# Nanobody variants against a bacterial branched-chain amino acid ABC transporter ATP-binding protein

Target sequence: MLEVQGLTAGYGKITALTGVDLEVEEGELVAIIGANGAGKTTLLSAIAGLRPVQGGTICFRGRRIERLPSWSRVRLGLALVPEGGRVFPDLSVEKNLRLGAFTVREPKPHLELVYALFPVLQERRRQRAGTLSGGERQMLAIGRALMAGPQLLLVDEVSMGLMPKLVPEVLGTFRRLRDERRMSVLLAEQNAREALAVVDRGYVLKNGQVALSGAAAELRANEEVKRAYLGA

Starting nanobody (each chain numbered sequentially): EVQLVESGGGLVQPGGSLTLSCAASGFTFKYYIMAWYRQAPGKKRELVAGVNITGYAEWMDSVKGRFTISRDNAKNSVYLQMNSLRAEDTAVYYCAALLLMLFIDDPEYWGQGTLVTVSS

Predicted structure:
């Protein structure tokens, strides 16, 4: 599905990633965990085509994509949920969703999936998006990305700022997408405990490099991960 | 050099019609959601209508049935047909481009604006 080899990227003269290797298999839910500033957003942005690659390769669905523009990557089945729950606040919930259906001829099946994942969005479909809670805006941002019918979903810190009781619900939707739709998901999270509870595998990103990787259970049991990221 | 150049603004009587046009250059137009915003005196700039790359359009409720947004990717142009104009539609109208991949609600590029005045 996705294979990243030796990825080096940054912004301006600053190198934020130095030789990152990672992979996501078809139907796999993978986490990138690490502190704020570890390079998680830079990594997702480089994969999405929003930031130029300084070195290395990105293969997506058997094709080299590191030199393709972001719109071409979207046509190949890639979508990004950016940090911050970004929505069009003056449009209704449903209008926000429908604007996301830019690669598909028939948006209705995708809209039905979004409403099945997030029933509150269906209940409030005519409500202005600006009046939603932070958690509901985050659900709307995820739903809008799904409207394009992606094969791989890149997710940037969607649990940040949510009430603790909502975090398992929101992250649990990615497990549903993997199980019910065979969706591949790459999830960048500072909330390591909650992310590792839902994913198959993880990568620990530190100072722009992969410091550690493995199955979610192995990472949860790792003493360095416990001390640095899990509150032990 | 990125440019969004609006035209078609002017003075019109209540109930009248105007067509605003926006010509885009310096970027790959088909990768962007195109939108019209407006700013009335003393008010915040607000979204009026948006159109995605397939031509699917949405607009705010207050202009529904009166305004139509469309795009022509071959001409790198976006249009706002405004009918049944009211005094409250008086504003500076801005063309804007929003990067598709991020679903960003903060436009990357703005035009200079064109004034629409609805008065008798």
């Amino acid at each position: 599905m996705l294979e990243v080899q030796g990825l080096t990227a940054g912004y301006g003269k600053i190198t934020a990633l130095t030789g990152v290797d990672l992979e996501v298999e078809e139907g796999e839910l993978v986490a990138i965990i690490g502190a704020n500033g570890a390079g998680k957003t830079t990594l997702l942005s480089a994969i999405a085509g929003l930031r130029p690659v300084q070195g290395g390769t990105i293969c997506f669905r058997g094709r080299r994509i590191e030199r393709l523009p972001s719109w071409s990557r979207v046509r190949l089945g890639l979508a990004l949920v950016p940090e911050g729950g970004r929505v069009f606040p003056d449009l209704s919930v449903e209008k926000n969703l429908r604007l996301g259906a830019f690669t598909v001829r028939e948006p209705k099946p995708h809209l039905e999936l979004v409403y099945a994942l997030f029933p509150v969005l269906q209940e409030r479909r005519r409500q202005r998006a600006g009046t939603l809670s932070g958690g509901e805006r985050q659900m709307l941002a995820i739903g809008r990305a799904l409207m394009a019918g992606p094969q791989l979903l890149l997710v940037d810190e969607v649990s940040m700022g949510l009430m603790p009781k909502l975090v398992p619900e929101v992250l649990g939707t990615f497990r549903r997408l993997r199980d019910e739709r065979r969706m591949s998901v790459l999830l960048a999270e500072q909330n390591a405990r909650e992310a590792l509870a839902v994913v198959d595998r993880g990568y620990v990103l530190k100072n722009g490099q992969v410091a550690l990787s493995g199955a979610a259970a192995e990472l949860r049991a790792n003493e360095e991960v416990k001390r640095a990221y899990l509150g032990a | 050099e990125v440019q969004l150049v609006e035209s078609g603004g002017g003075l019109v009587q209540p109930g009248g019609s105007l067509t605003l046009s926006c010509a885009a250059s310096g970027f790959t137009f088909k990768y962007y959601i195109m939108a019209w915003y407006r700013q009335a005196p003393g008010k915040k700039r607000e979204l009026v209508a948006g159109v995605n790359i397939t031509g699917y359009a949405e607009w705010m409720d207050s202009v529904k049935g009166r305004f139509t947004i469309s795009r022509d990717n071959a001409k790198n142009s976006v249009y706002l047909q405004m009918n049944s104009l009211r005094a409250e539609d008086t504003a500076v109208y801005y063309c804007a481009a929003l990067l598709l991949m991020l679903f960003i609600d903060d436009p990357e590029y703005w035009g200079q604006g064109t004034l629409v005045t609805v008065s008798s």

All structures and binding effects described here were predicted by computation, and none was measured.

## CDR2 and CDR3 around target F102

Step 1 introduced N52F and M101P, and predicted affinity was greatly compromised. Binder N52 had rested on target F102, and binder M101 among target A48, L50, S70 and V74. The variant could not be placed reliably. Proline may have been too short and rigid to replace methionine, but its effect was not separated from that of N52F.

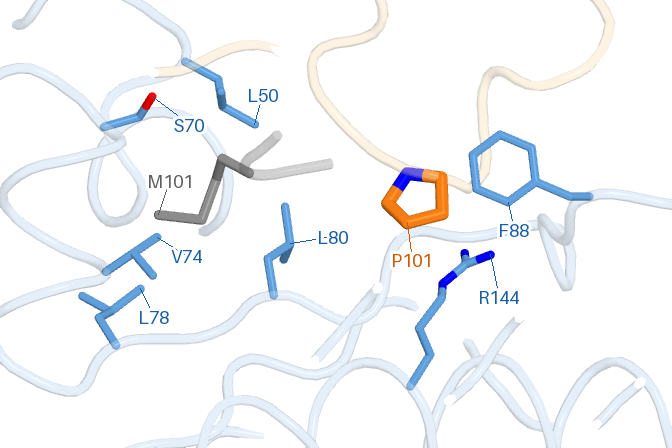
M101P overlaid on the earlier pose near target L50, S70 and V74, with the old side chain gray, the new one orange and target residues blue. The close-ups each come from a single predicted structure, whose polar contacts are dashed; the text counts only contacts that most of the models share.

In step 2, Y31T, L100Q and F103L were predicted to make a far better binder, which became the working design. Binder Q100 added a hydrogen bond to the target G100 backbone. Binder L103 lay against target F88 and L99 instead of G100 and F102, keeping its backbone bond to target R144. These changes apparently outweighed the loss of binder Y31's hydrogen bond to target W71.

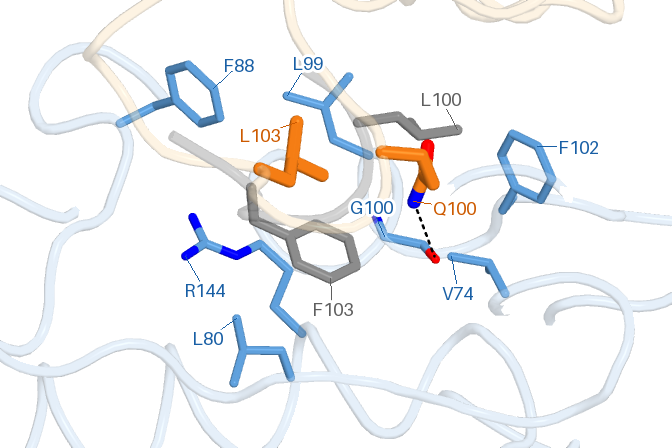
F103L and L100Q with target F88, L99, G100, F102 and R144.

## The target surfaces around S70 and L91

In step 3, K30S, T31D and E58W increased modelled binding and were carried forward. Binder D31 hydrogen-bonded to the target S70 side chain and the S70 and W71 backbone, as suits a carboxylate near a helix start. Binder W58 covered target L91 and L99, plausibly a better match for leucines than glutamate was. Binder S30 only grazed target W71.

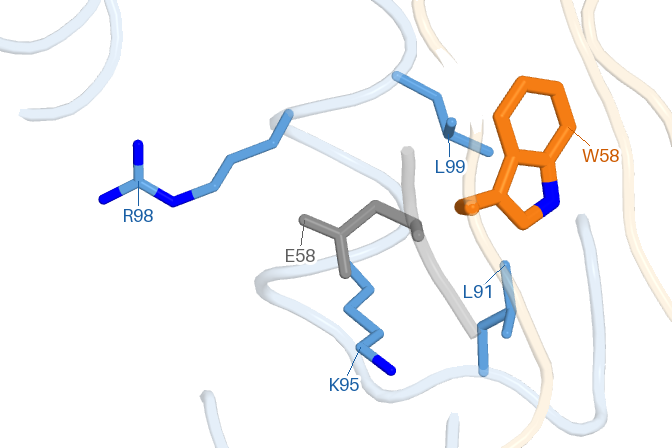
E58W with target L91, K95 and L99.

Predicted binding by the step 4 variant, T28Y with M101V, trailed that of the working design. Binder Y28 settled on target P69, but binder D31 lost that contact and its bond to the target S70 backbone. The shorter binder V101 no longer reached target A48 or L80, suggesting an underfilled pocket.

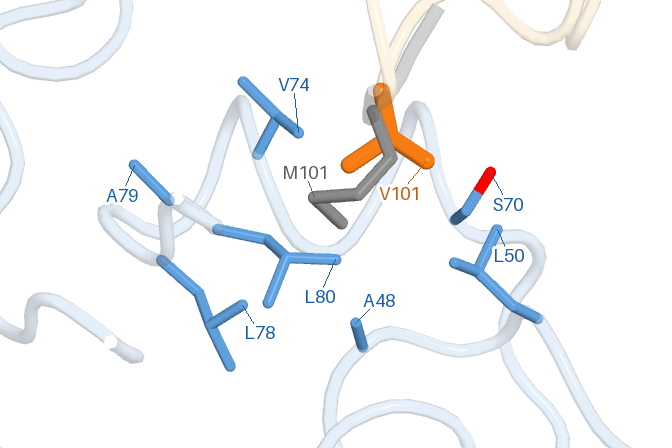
M101V with target A48, L50, V74 and L80.

## CDR3 along target R86 and R144

Step 5 introduced W59Y and I104L, and predicted affinity was compromised. Binder Y59 lost tryptophan's marginal contact with target K95, and binder M60 left target D90. Binder L104 met target R86 as isoleucine had. These small differences did not clearly explain the decline.

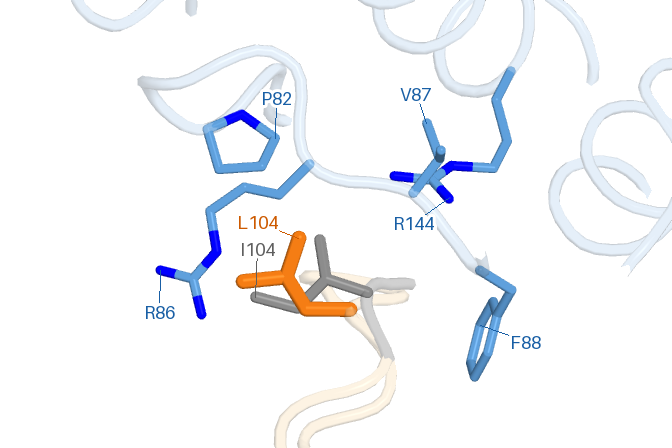
I104L with target P82, R86 and V87.

In step 6, N52I and I104Y were predicted to give a better binder, and both entered the working design. Binder I52 kept the contact with target F102, now through a nonpolar side chain. Binder Y104 extended beyond target R86 to P82 and V87. Either the hydrophobic match or the ring's broader coverage could have helped.

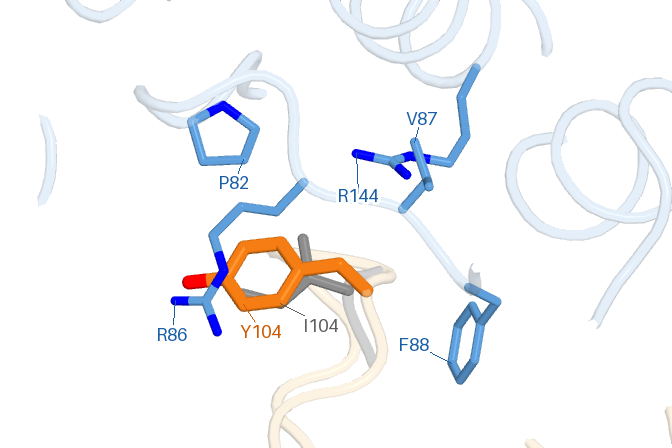
I104Y with target P82, R86 and V87.

In step 7, S30R, D31S and D106L sharply decreased modelled binding. Binder R30 still touched target W71, but binder S31 lost aspartate's hydrogen bonds to target S70 and W71. Binder L106 lay against target R86 without the former salt bridge. The loss of polar anchors in separate loops probably contributed.

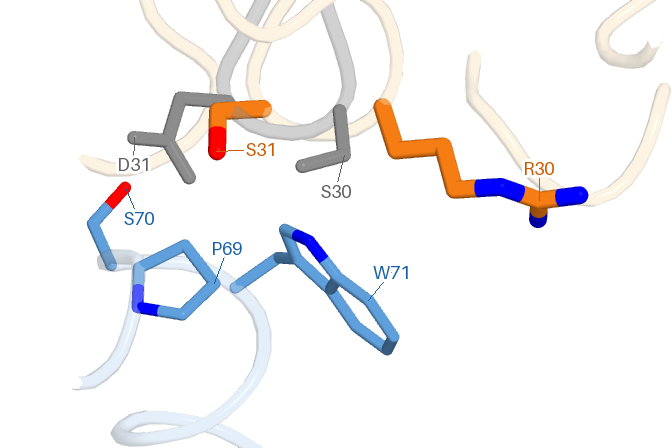
D31S and S30R with target P69, S70 and W71.

Predicted binding by the step 8 variant, W58V with L103V and Y104P, fell far behind that of the working design. Binder V58 no longer reached target F88, and binder P104 lost target P82. Binder V103 moved to target R86, giving up target L99, F102 and the backbone bond to R144. A β-branched residue beside proline may have distorted the loop.

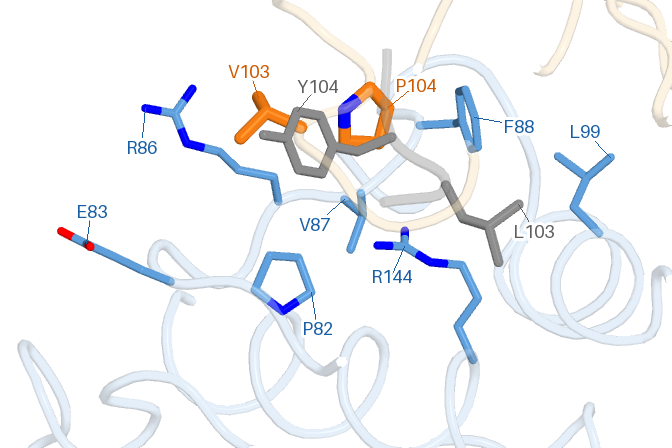
Y104P and L103V with target P82, R86, F88 and R144.

Step 9 combined I52F with L103V and Y104P, and predicted affinity was severely compromised. Although binder F52 added contact with target L99, binder V103 again lacked the bond to target R144, and binder P104 touched only target F88. Binder W58 was retained here, pointing to the shared CDR3 pair as a likely liability.

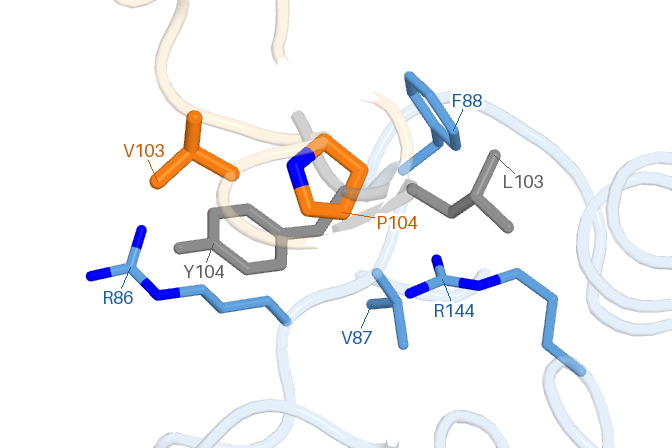
L103V and Y104P near target R86, F88 and R144, with the earlier binder overlaid on the new pose.

In step 10, L103Y and Y104Q were predicted to leave a much poorer binder. Binder Y103 preserved its backbone bond to target R144, but neighbouring binder L102 lost its own. Binder Q104 hydrogen-bonded to target R86 while releasing P82 and V87, so the new polar contact seemed insufficient compensation.

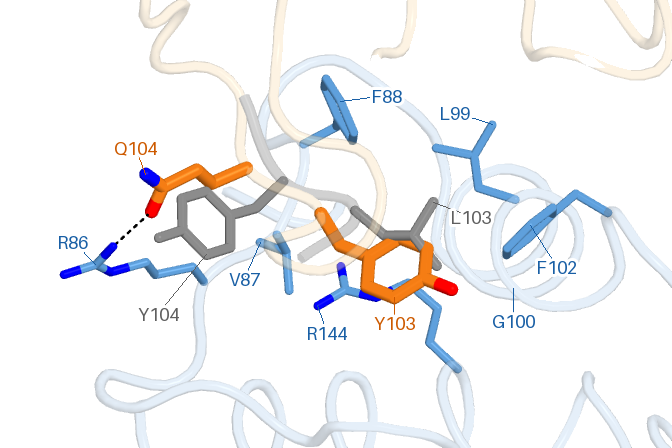
L103Y and Y104Q with target R86, V87, F102 and R144.

In step 11, D31E, L99F and Y104D greatly decreased modelled binding. Binder D104 formed a salt bridge with target R86 but lost P82 and V87, while binder F99 stayed on target L50. Binder E31 bonded to target S70 without aspartate's bonds to the target backbone, suggesting that length mattered as well as charge.

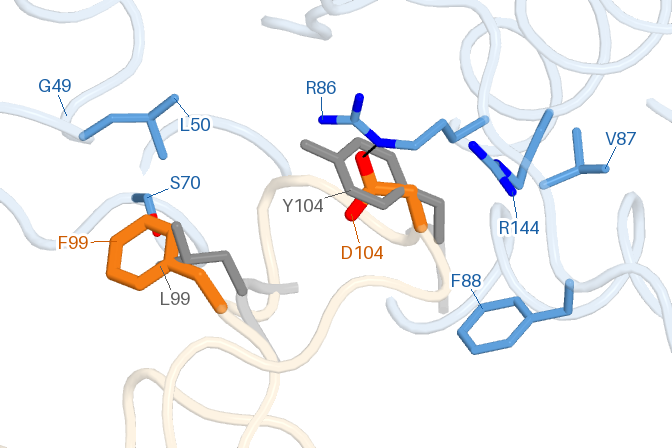
Y104D and L99F with target L50, R86 and V87.

## The pocket at target V74 and the adjacent CDR1 contacts

Predicted binding by the step 12 variant, S30I with M101Q, was far below that of the working design. Binder I30 remained on target W71. Binder Q101 hydrogen-bonded to target S70 but lost A48, L50 and L78, and binder D31 lost its bond to the target S70 side chain. An amide was probably ill suited to this largely nonpolar pocket.

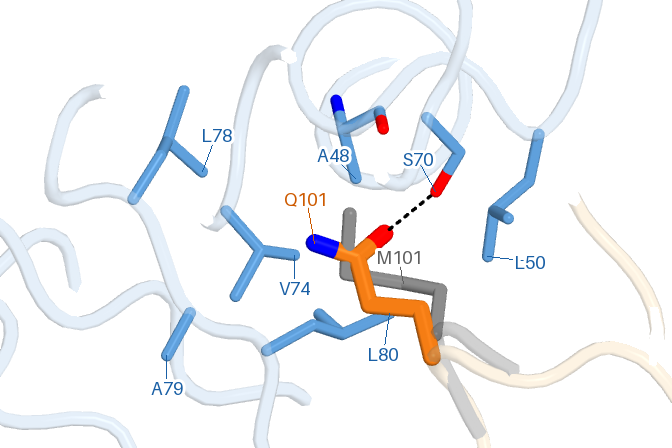
M101Q with target A48, L50, S70 and L78.

Step 13 introduced D31S, W58F and M101W, and predicted affinity dropped steeply. Binder F58 kept tryptophan's partners, and binder W101 reached additional target residues, W71, R73 and A79. However, binder S31 made no lasting contact and binder L102 lost its bond to target R144. The added bulk may have displaced CDR3, or simply failed to offset the missing aspartate.

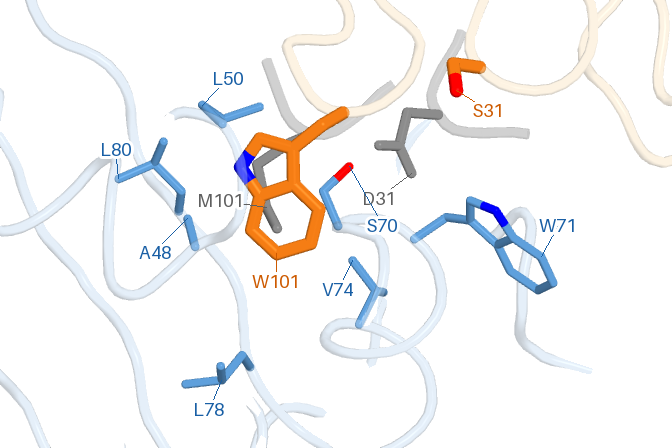
M101W and D31S with target S70, W71, V74 and L80.

In step 14, D31P, I53V and D106G were predicted to produce a far poorer binder. The pose shifted, and binder P31 touched target W71 without hydrogen bonding. Binder V53 left target W71 and merely brushed F102, while binder G106 lost the salt bridge to target R86. As in step 7, removing both aspartates was a plausible cause.

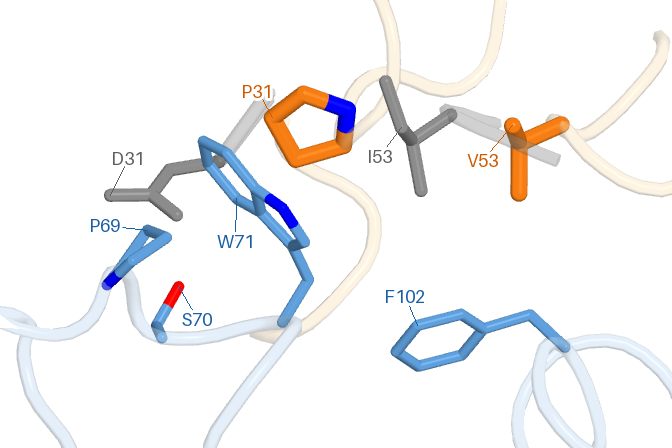
D31P and I53V with target S70, W71 and F102.

In step 15, I52W, Q100Y and M101L strongly decreased modelled binding. Both new aromatic residues lay against target F102, but binder L101 lost target S70 and L78, and binder D31 also disengaged from target S70. The extra aromatic packing apparently did not make up for these losses.

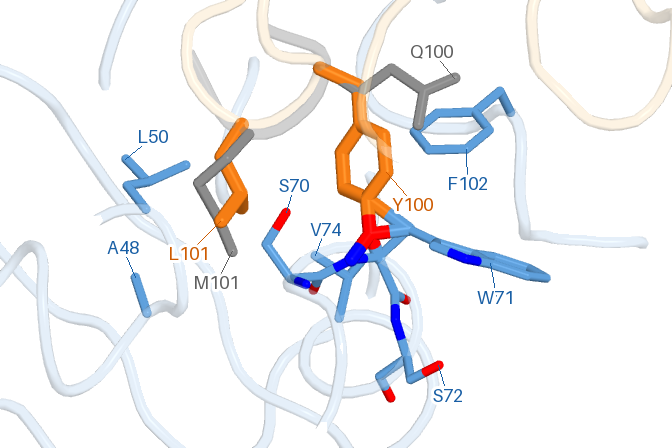
M101L and Q100Y with target S70, W71, V74 and F102.

Predicted binding by the step 16 variant, S30M with M101L and D106Y, trailed that of the working design. Binder M30 stayed on target W71, but binder L101 lost target S70, V74 and L78, and binder Y106 offered no replacement for the salt bridge to target R86. Branched leucine may have fitted the pocket less well than flexible methionine.

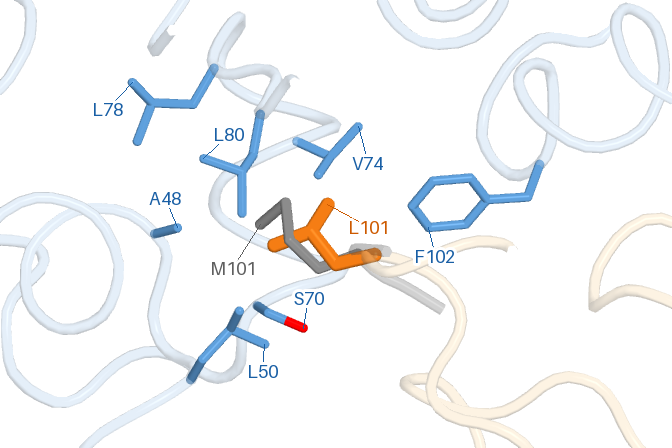
M101L with target A48, L50, V74 and L78.

Step 17 introduced M101P, Y104I and D105E, and predicted affinity was greatly compromised. Binder P101 left the pocket for target F88 and F102, and binder I104 touched only target F88. Binder E105 lost both the backbone bond to target V87 and the packing against F88 and P89, consistent with a rearranged CDR3.

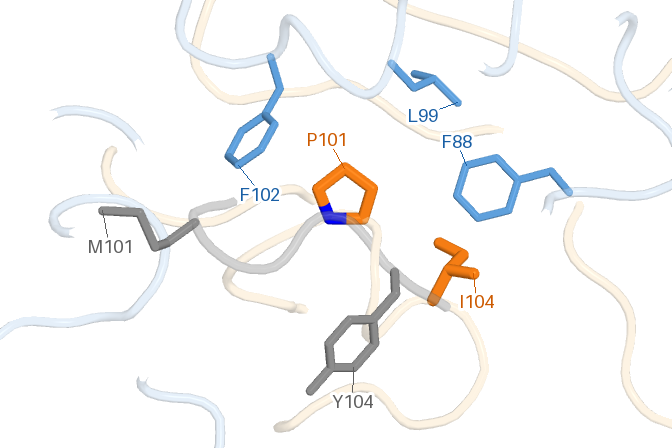
M101P and Y104I near target F88, L99 and F102, with the earlier binder overlaid on the new pose.

## The whole interface

The step 6 design was the best overall and was predicted to bind far better than the start. It carried K30S, Y31D (by way of threonine), N52I, E58W, L100Q, F103L and I104Y.

Final sequence: EVQLVESGGGLVQPGGSLTLSCAASGFTFSDYIMAWYRQAPGKKRELVAGVIITGYAWWMDSVKGRFTISRDNAKNSVYLQMNSLRAEDTAVYYCAALLQMLLYDDPEYWGQGTLVTVSS

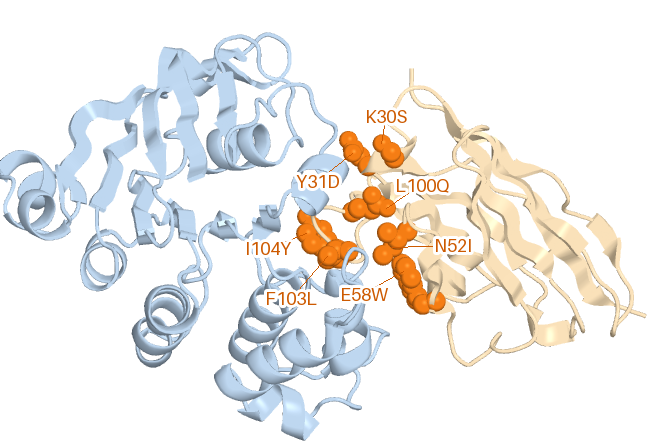
The final complex, with the target pale blue, the binder pale orange and side chains that differ from the start as orange spheres.

Because every step combined mutations, preferences at single positions remain inferences. In the binder's CDR3, the predictions favored a long, flexible, nonpolar M101 in the pocket lined by target A48, L50, V74, L78 and L80. They also favored leucine at 103, backbone bonds from 102 and 103 to target R144, and an aromatic Y104 across target P82, R86 and V87. Binder D105 paired with the target V87 backbone, and acidic D106 with target R86.

Outside CDR3, the favored binder had a short carboxylate, D31, at target S70 and W71. It also had hydrophobic I52 on target F102 and a broad ring, W58, over target F88, L91 and L99.

The predictions disfavored combinations that replaced binder M101, removed D31 or D106, put proline into CDR3, or traded Y104 for a smaller polar residue. Extra contacts from bulkier side chains did not rescue predicted binding when the existing hydrogen bonds were lost.